The target is a bacterial SWIB domain-containing protein, with the sequence: MAKENSAFMKPLKVSPELAAIVGAGPMPRSEVVKKLWMYIKGDEYENDAGKKGSDLRKGPTLQDSKNKRNINADEALKKVFDGKAVVNMFEMTKLVSKHLS

The starting binder is a 125-residue nanobody: QVQLVESGGGSVQAGGSLRLSCAASGNTKKIEFKGWFRQGPGKEREGVASIDNDFLMPYYTDSVKGRFTISQDNAKNTIYLQMNSLKPEDTAMYFCAGGRWRRKGGRLTLVPAYWGRGTQVTVSS

Predicted starting complex, target first:
Amino acid sequence: MAKENSAFMKPLKVSPELAAIVGAGPMPRSEVVKKLWMYIKGDEYENDAGKKGSDLRKGPTLQDSKNKRNINADEALKKVFDGKAVVNMFEMTKLVSKHLS
Amino acid sequence: QVQLVESGGGSVQAGGSLRLSCAASGNTKKIEFKGWFRQGPGKEREGVASIDNDFLMPYYTDSVKGRFTISQDNAKNTIYLQMNSLKPEDTAMYFCAGGRWRRKGGRLTLVPAYWGRGTQVTVSS
Repeated sequence: MAKENSAFMKPLKVSPELAAIVGAGPMPRSEVVKKLWMYIKGDEYENDAGKKGSDLRKGPTLQDSKNKRNINADEALKKVFDGKAVVNMFEMTKLVSKHLS
Repeated sequence: QVQLVESGGGSVQAGGSLRLSCAASGNTKKIEFKGWFRQGPGKEREGVASIDNDFLMPYYTDSVKGRFTISQDNAKNTIYLQMNSLKPEDTAMYFCAGGRWRRKGGRLTLVPAYWGRGTQVTVSS
């Protein structure tokens, strides 16, 4: 079986600010993005066992109730979002990438 | 069973554009992510772009960032790869893949389980 040595699988360093959200690295960018989504959804995330909740954060979704593409940052996420209280999903991708190396 | 069918490949000059499509059919509820992989001549297969079924936050390998865009049409069970500013280095067989996240000990691993047959992209200089 050929080893998947793509950018999907390359472990990256995770900044301390981002690690407070998704856990310490190193980890692949794809894993970081998935864990970030789990953190954002909190109790609304359904895990592999079919149970609601996230090991990363317990609480209501951080998605805005009127526009689910907008994320309302908590204090920990603001440190990753350059202090912004609300970011859309495109902005989030760019901001998170600054915290991976 | 899941079937993934790619289309849209072909030959273009450097700087050109192509749009790949991947239609999914069958029991697609098992698929948690979809993505594009490619394999160039004499090279290992590499991931190009991916998108998770639960959110529209795409991921790209560095060599294509800013040039390629993945998107999806959930009504048609189809994902797309818009490829702009193509380079000879982008020459490869492009595969659509679908899979699941494996969860173990606080780590998550992408497991591509379903593959299309591929569509050839050739970029001449």

Numbering runs sequentially along each chain rather than following an antibody scheme. The site is mainly helical. Target F8 meets the binder's framework, CDR2 and CDR3; target V33, K34, W37, M92 and T93 meet CDR2; and target S30, E31, K34 and K35 meet CDR3. All structures and effects on binding are computed, and none has been tested experimentally.

## Variant 1: R103->H

Binder R103, in CDR3, grazes target D48. The variant is predicted to be less able to bind than the starting design. It has no reliable pose, though losing a positive charge near an acidic residue may contribute.

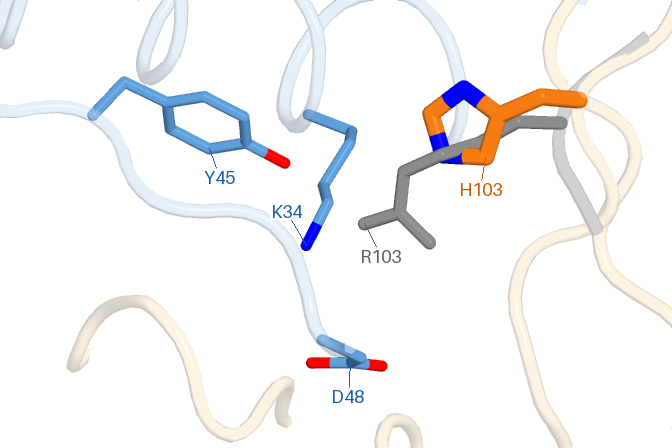
R103->H near target K34, Y45 and D48, with the old side chain gray, the new one orange and target residues blue. Dashes in these pictures mark polar contacts in a single prediction; the description keeps to bonds found in a majority of the models.

## Variant 2: G106->K

Binder G106, in CDR3, hydrogen-bonds through its backbone to target K35. G106->K is expected to make little difference to binding and is not retained. The bond persists, as it needs no particular side chain, and new packing elsewhere against target D48 and M89 brings no evident benefit.

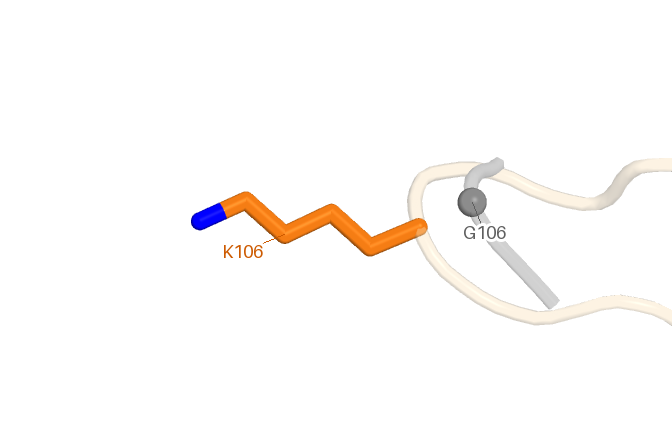
G106->K, with no target residue close enough to be drawn.

## Variant 3: S50->D and D54->N

In CDR2, binder S50 lies against target F8, and binder D54 forms a salt bridge with target K34. The predicted advantage goes to the running best by a wide margin. The variant's placement is uncertain. Either a charge beside the F8 ring or the neutralized salt bridge could be responsible.

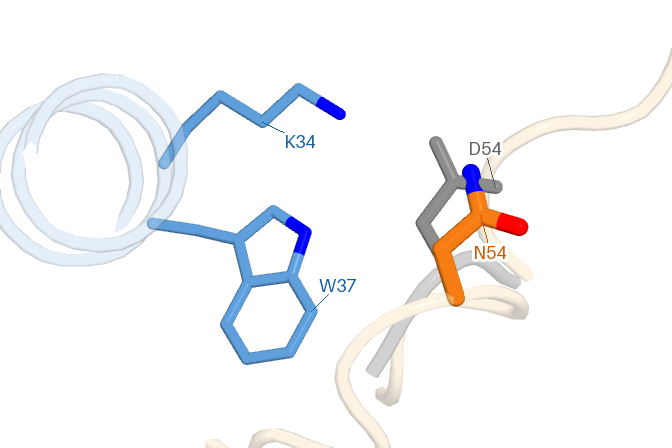
D54->N, laid onto the earlier pose, with target K34 and W37.

## Variant 4: S50->R and D54->Y

The same binder positions, facing target F8 and K34, receive larger side chains. This variant is expected to bind less well, and its pose is unresolved. It too puts a charge near F8 and removes an acid, so the two effects remain inseparable.

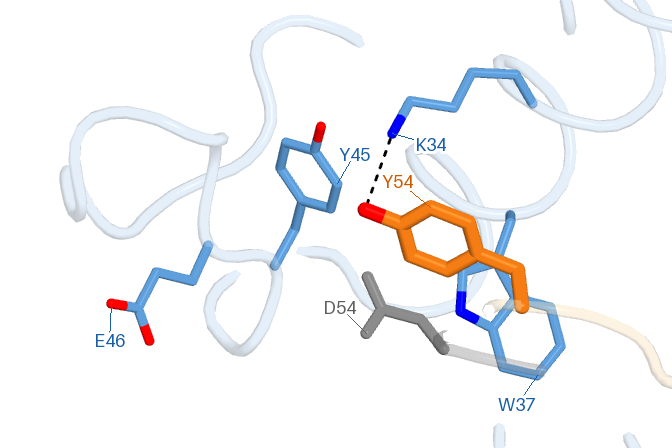
D54->Y with target K34, W37, Y45 and E46.

## Variant 5: R107->Y

Binder R107, in CDR3, rests against target E31. R107->Y is predicted to impair binding severely. No dependable pose emerges, but tyrosine plausibly suits this acidic neighbor less well than arginine does.

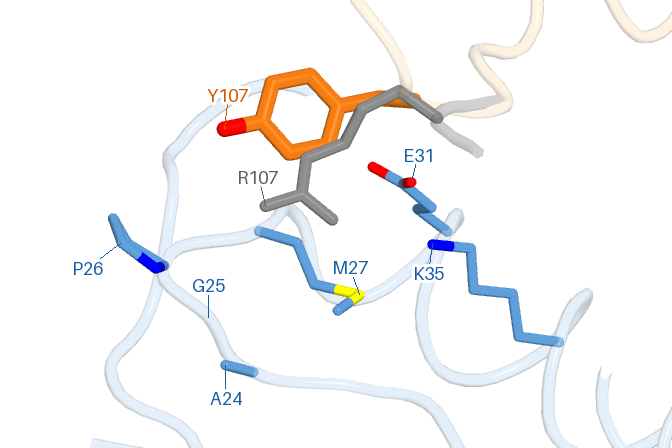
R107->Y, laid onto the earlier pose, near target P26, M27, E31 and K35.

## Variant 6: R107->N

A small polar residue replaces the binder arginine beside target E31. The prediction strongly favors the running best, and the variant again lacks a settled pose. The similar results for two dissimilar neutral residues suggest that arginine's charge or reach matters.

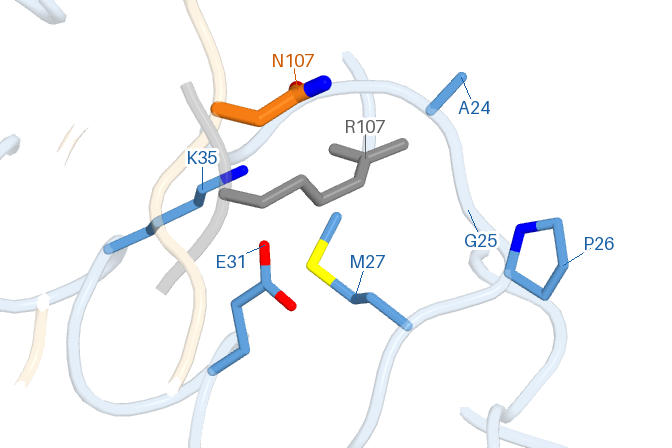
R107->N near target P26, M27, E31 and K35.

## Variant 7: D54->T and L108->G

Binder D54 pairs with target K34. Binder L108, in CDR3, covers target E31, K34 and K35 and bonds to E31 through its backbone. The variant is expected to be far less able to bind, and it cannot be placed reliably. Threonine removes a charge and glycine removes a packing surface; either could be costly.

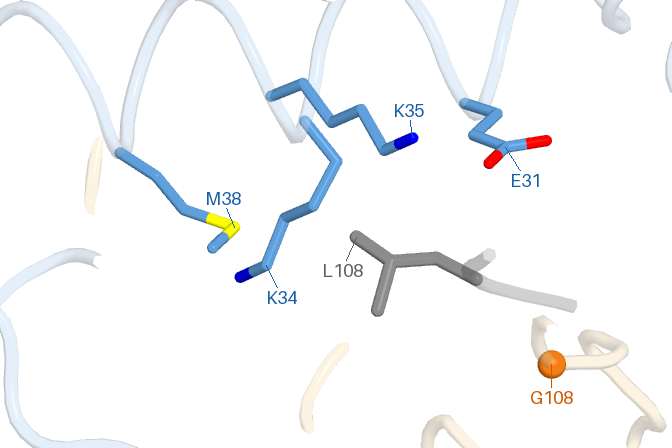
L108->G, laid onto the earlier pose, with target E31, K34, K35 and M38.

## Variant 8: L108->Y and P112->I

Binder L108 lies across target E31, K34 and K35, while binder P112, also in CDR3, has no consistent target contact. The pair is predicted to improve binding, and the variant becomes the running best. Y108 keeps leucine's contacts and extends to target M38, while I112 meets target M9. Elsewhere, binder F33 gains contact with target F8, binder F55 reaches target L36, and binder D54 hydrogen-bonds to target W37. Broader nonpolar coverage may explain the gain, though neither substitution can be credited alone.

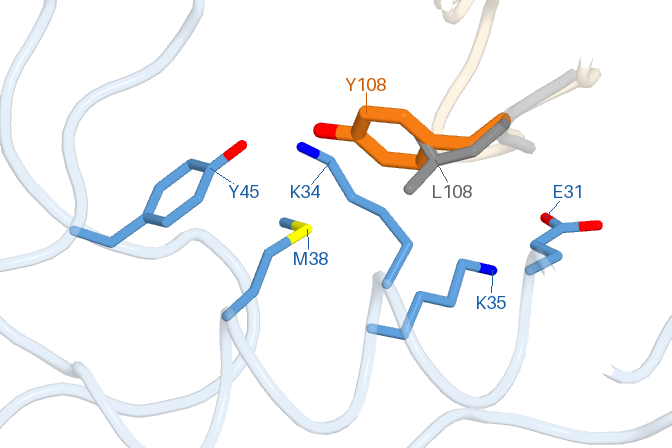
L108->Y with target E31, K34, K35, M38 and Y45.

## Variant 9: R107->G

In the running best, binder R107 packs against target E31 and forms a salt bridge with it, despite the like charge of target K35 nearby. The computed advantage stays with the running best. Glycine only brushes those residues, and the binder also loses G106's bond to K35 and Y108's packing on E31. Arginine therefore seems to support the neighboring loop as well as supplying charge.

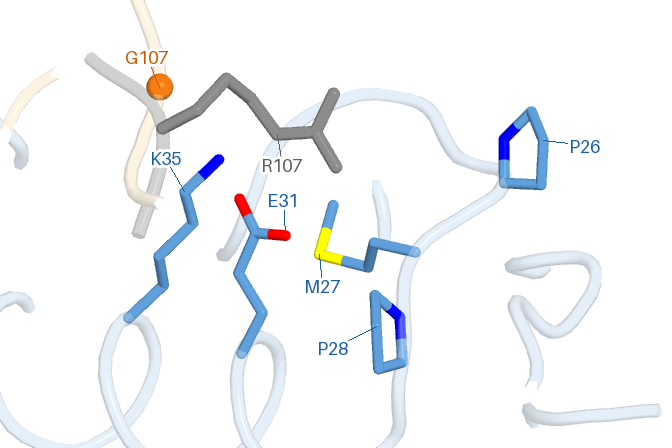
R107->G with target P26, M27, P28, E31 and K35.

## Variant 10: W101->H

Binder W101, in CDR3, sits against target S30, E31 and K34. The variant is predicted to be better able to bind and is carried forward. H101 still packs on S30 and K34 and adds hydrogen bonds to both the backbone and side chain of S30. Binder E32 also gains a salt bridge with K34. A compact polar ring appears to suit this polar patch better than tryptophan.

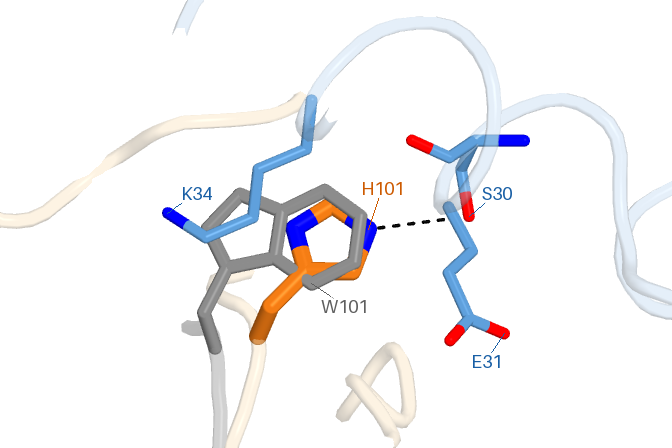
W101->H with target S30, E31 and K34.

## Variant 11: Y108->K

Binder Y108 spans target E31, K34, K35 and M38, with a backbone bond to E31. Y108->K is expected to weaken binding greatly. Lysine retains only the packing on E31. Binder H101 shifts toward E31, losing its bond to the S30 backbone, and binder G106 loses its bond to K35. A positive charge likely fits poorly beside two target lysines, whose hydrocarbon stems offer a surface for leucine or tyrosine.

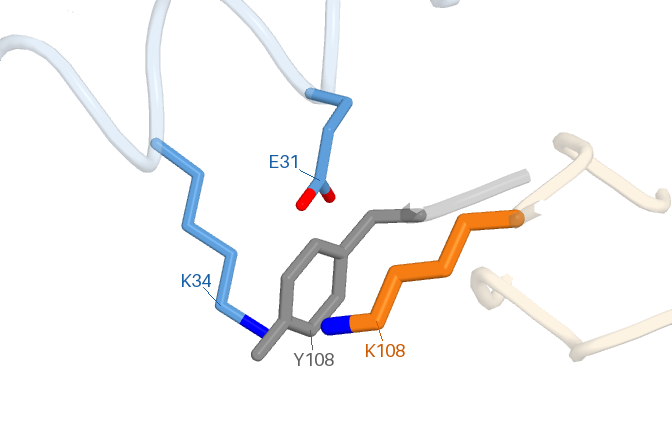
Y108->K with target E31 and K34, the old binder laid onto the new pose.

## Variant 12: P58->K and H101->Y

Binder P58, in CDR2, lightly touches target T93, and binder H101 makes two hydrogen bonds to target S30. The running best holds the predicted advantage. K58 remains peripheral. Y101 keeps its packing and the bond to the S30 backbone but lacks the second bond, and binder D54 loses its bond to target W37. This fits a preference for histidine over larger rings, although K58 may contribute.

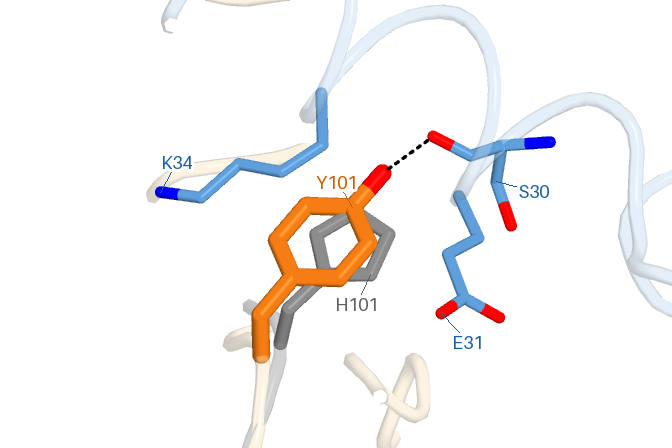
H101->Y with target S30, E31 and K34.

## Variant 13: F55->M and R107->Y

Binder F55, in CDR2, contacts a hydrophobic patch of target V33, L36, W37, I40, M89 and M92. Binder R107 pairs with target E31 and bonds to the backbone of target P26. The variant is expected to bind far less well. The pose shifts, M55 makes no lasting contact, and Y107 lies against target P11 and P26. Binder contacts with target F8, S30 and W37 are also lost. Since R107->Y alone is strongly unfavorable in variant 5, methionine's share is unclear.

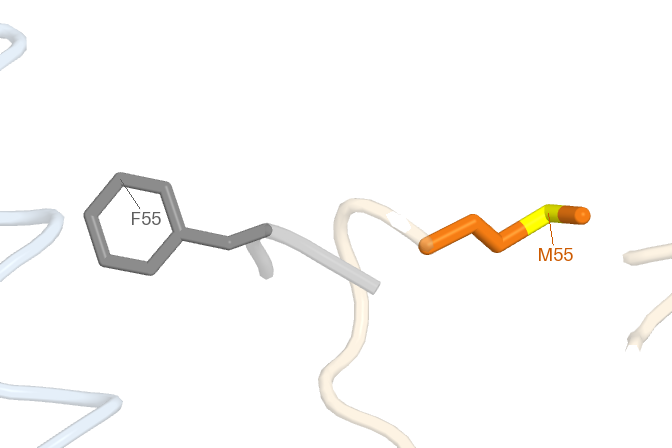
F55->M, the old binder laid onto the new pose, with no target residue close enough to be drawn.

## Variant 14: D54->E and F55->P

Binder D54 now packs on and hydrogen-bonds to target W37, next to F55 in the hydrophobic patch. These substitutions are predicted to impair binding sharply. E54 forms a salt bridge with target K41, while P55 has no stable contact. Proline may be too short for the patch, and its constrained backbone may reshape the loop.

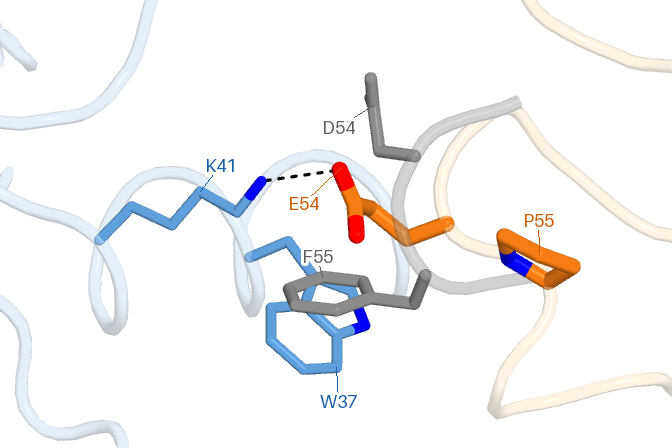
F55->P and D54->E with target W37 and K41, the old binder laid onto the new pose.

## Variant 15: L56->I and I112->T

Binder L56, in CDR2, skims target R69, and binder I112 packs against target M9. The modeled comparison heavily favors the running best. With no trustworthy pose, the cause is uncertain: threonine offers M9 less nonpolar surface, but branching close to the backbone at 56 could also disturb CDR2.

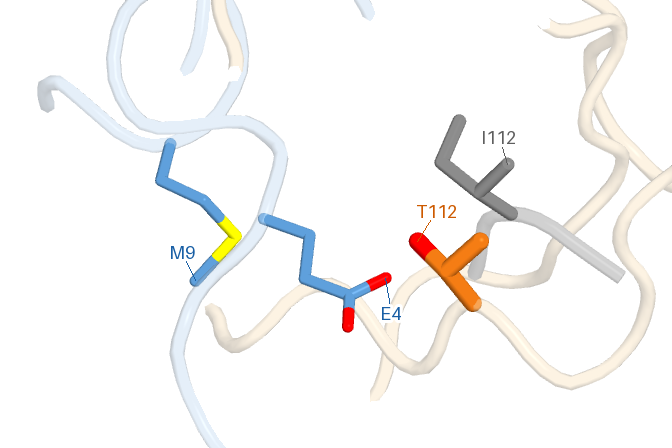
I112->T with target E4 and M9.

## Variant 16: S50->V and Y59->E

Binder S50 and Y59, both in CDR2, contact target F8, and Y59 also lies along target R29. The variant is predicted to be much less able to bind. Both new residues still touch F8, and E59 forms a salt bridge with R29. Other contacts appear at target E4 and M9, but binder F33 leaves F8, and hydrogen bonds to target W37 and S30 disappear. The added charge pairing apparently cannot offset this rearrangement, which either substitution could cause.

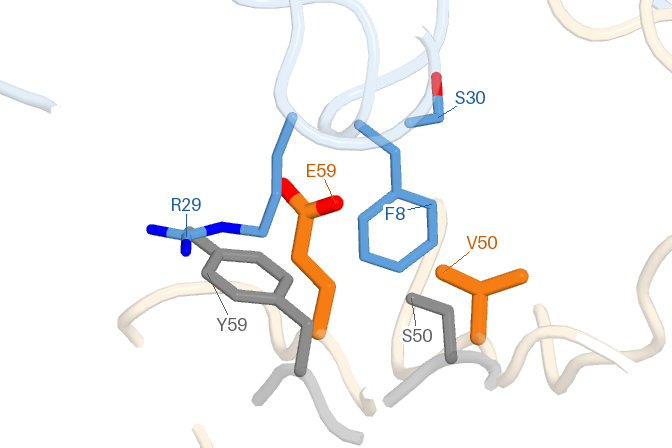
Y59->E and S50->V with target F8, R29 and S30.

## Variant 17: D54->E and F55->I

Binder D54 bonds to target W37, and binder F55 covers the patch around target L36, W37 and M92. The pair is expected to improve binding and is retained. E54 packs on W37 without the hydrogen bond. I55 contacts target L36, W37, M89 and M92, and its backbone bonds to target R69. Variant 14 differs only at 55, so isoleucine is predicted to suit that position far better than proline. The gain over the running best may reflect a snugger fit, but it cannot be assigned to either substitution alone.

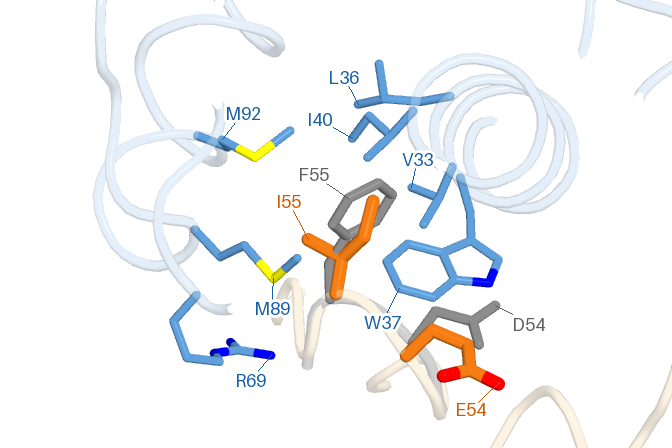
F55->I and D54->E with target V33, L36, W37, I40, R69, M89 and M92.

## Final design and target preferences

Variant 17 is the best design overall, carrying D54->E, F55->I, W101->H, L108->Y and P112->I. Its interface is modeled with confidence, and it is predicted to bind far better than the starting design.

Its sequence is: QVQLVESGGGSVQAGGSLRLSCAASGNTKKIEFKGWFRQGPGKEREGVASIDNEILMPYYTDSVKGRFTISQDNAKNTIYLQMNSLKPEDTAMYFCAGGRHRRKGGRYTLVIAYWGRGTQVTVSS

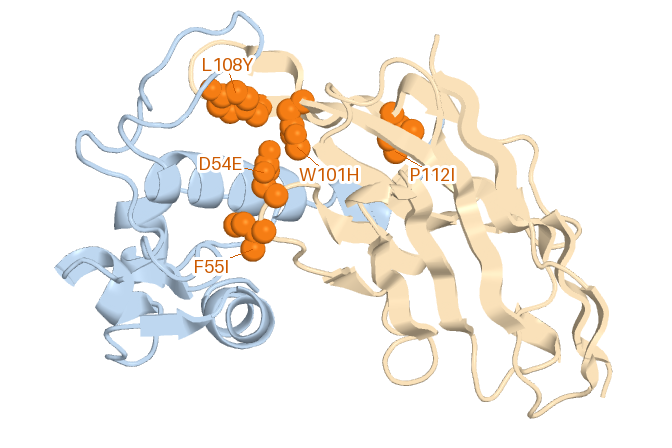
The final complex, with the target pale blue, the binder pale orange and side chains that differ from the start as orange spheres.

The predictions favor nonpolar coverage of two target regions. Binder I55 and M57 occupy the patch formed by target V33, L36, W37, M89 and M92. Binder F33, F37, S50 and Y59 surround target F8, with L110 and I112 against target M9.

Along target S30 to M38, they favor a small hydrogen-bonding ring at binder 101, arginine at 107 opposite E31, and a large uncharged side chain such as tyrosine at 108. Binder R103, which pairs with target D55 in the final model, is preferred to histidine, while 106 tolerates lysine. Every retained design has an acid at binder 54, although that position is never varied alone.

The predictions argue against replacing R107 with a neutral residue or placing lysine at 108. On the less certain evidence of paired substitutions, they also disfavor charge at 50 or 59, proline at 55, glycine at 108 and threonine at 112. A new salt bridge appears to be a poor trade when existing packing and hydrogen bonds are lost.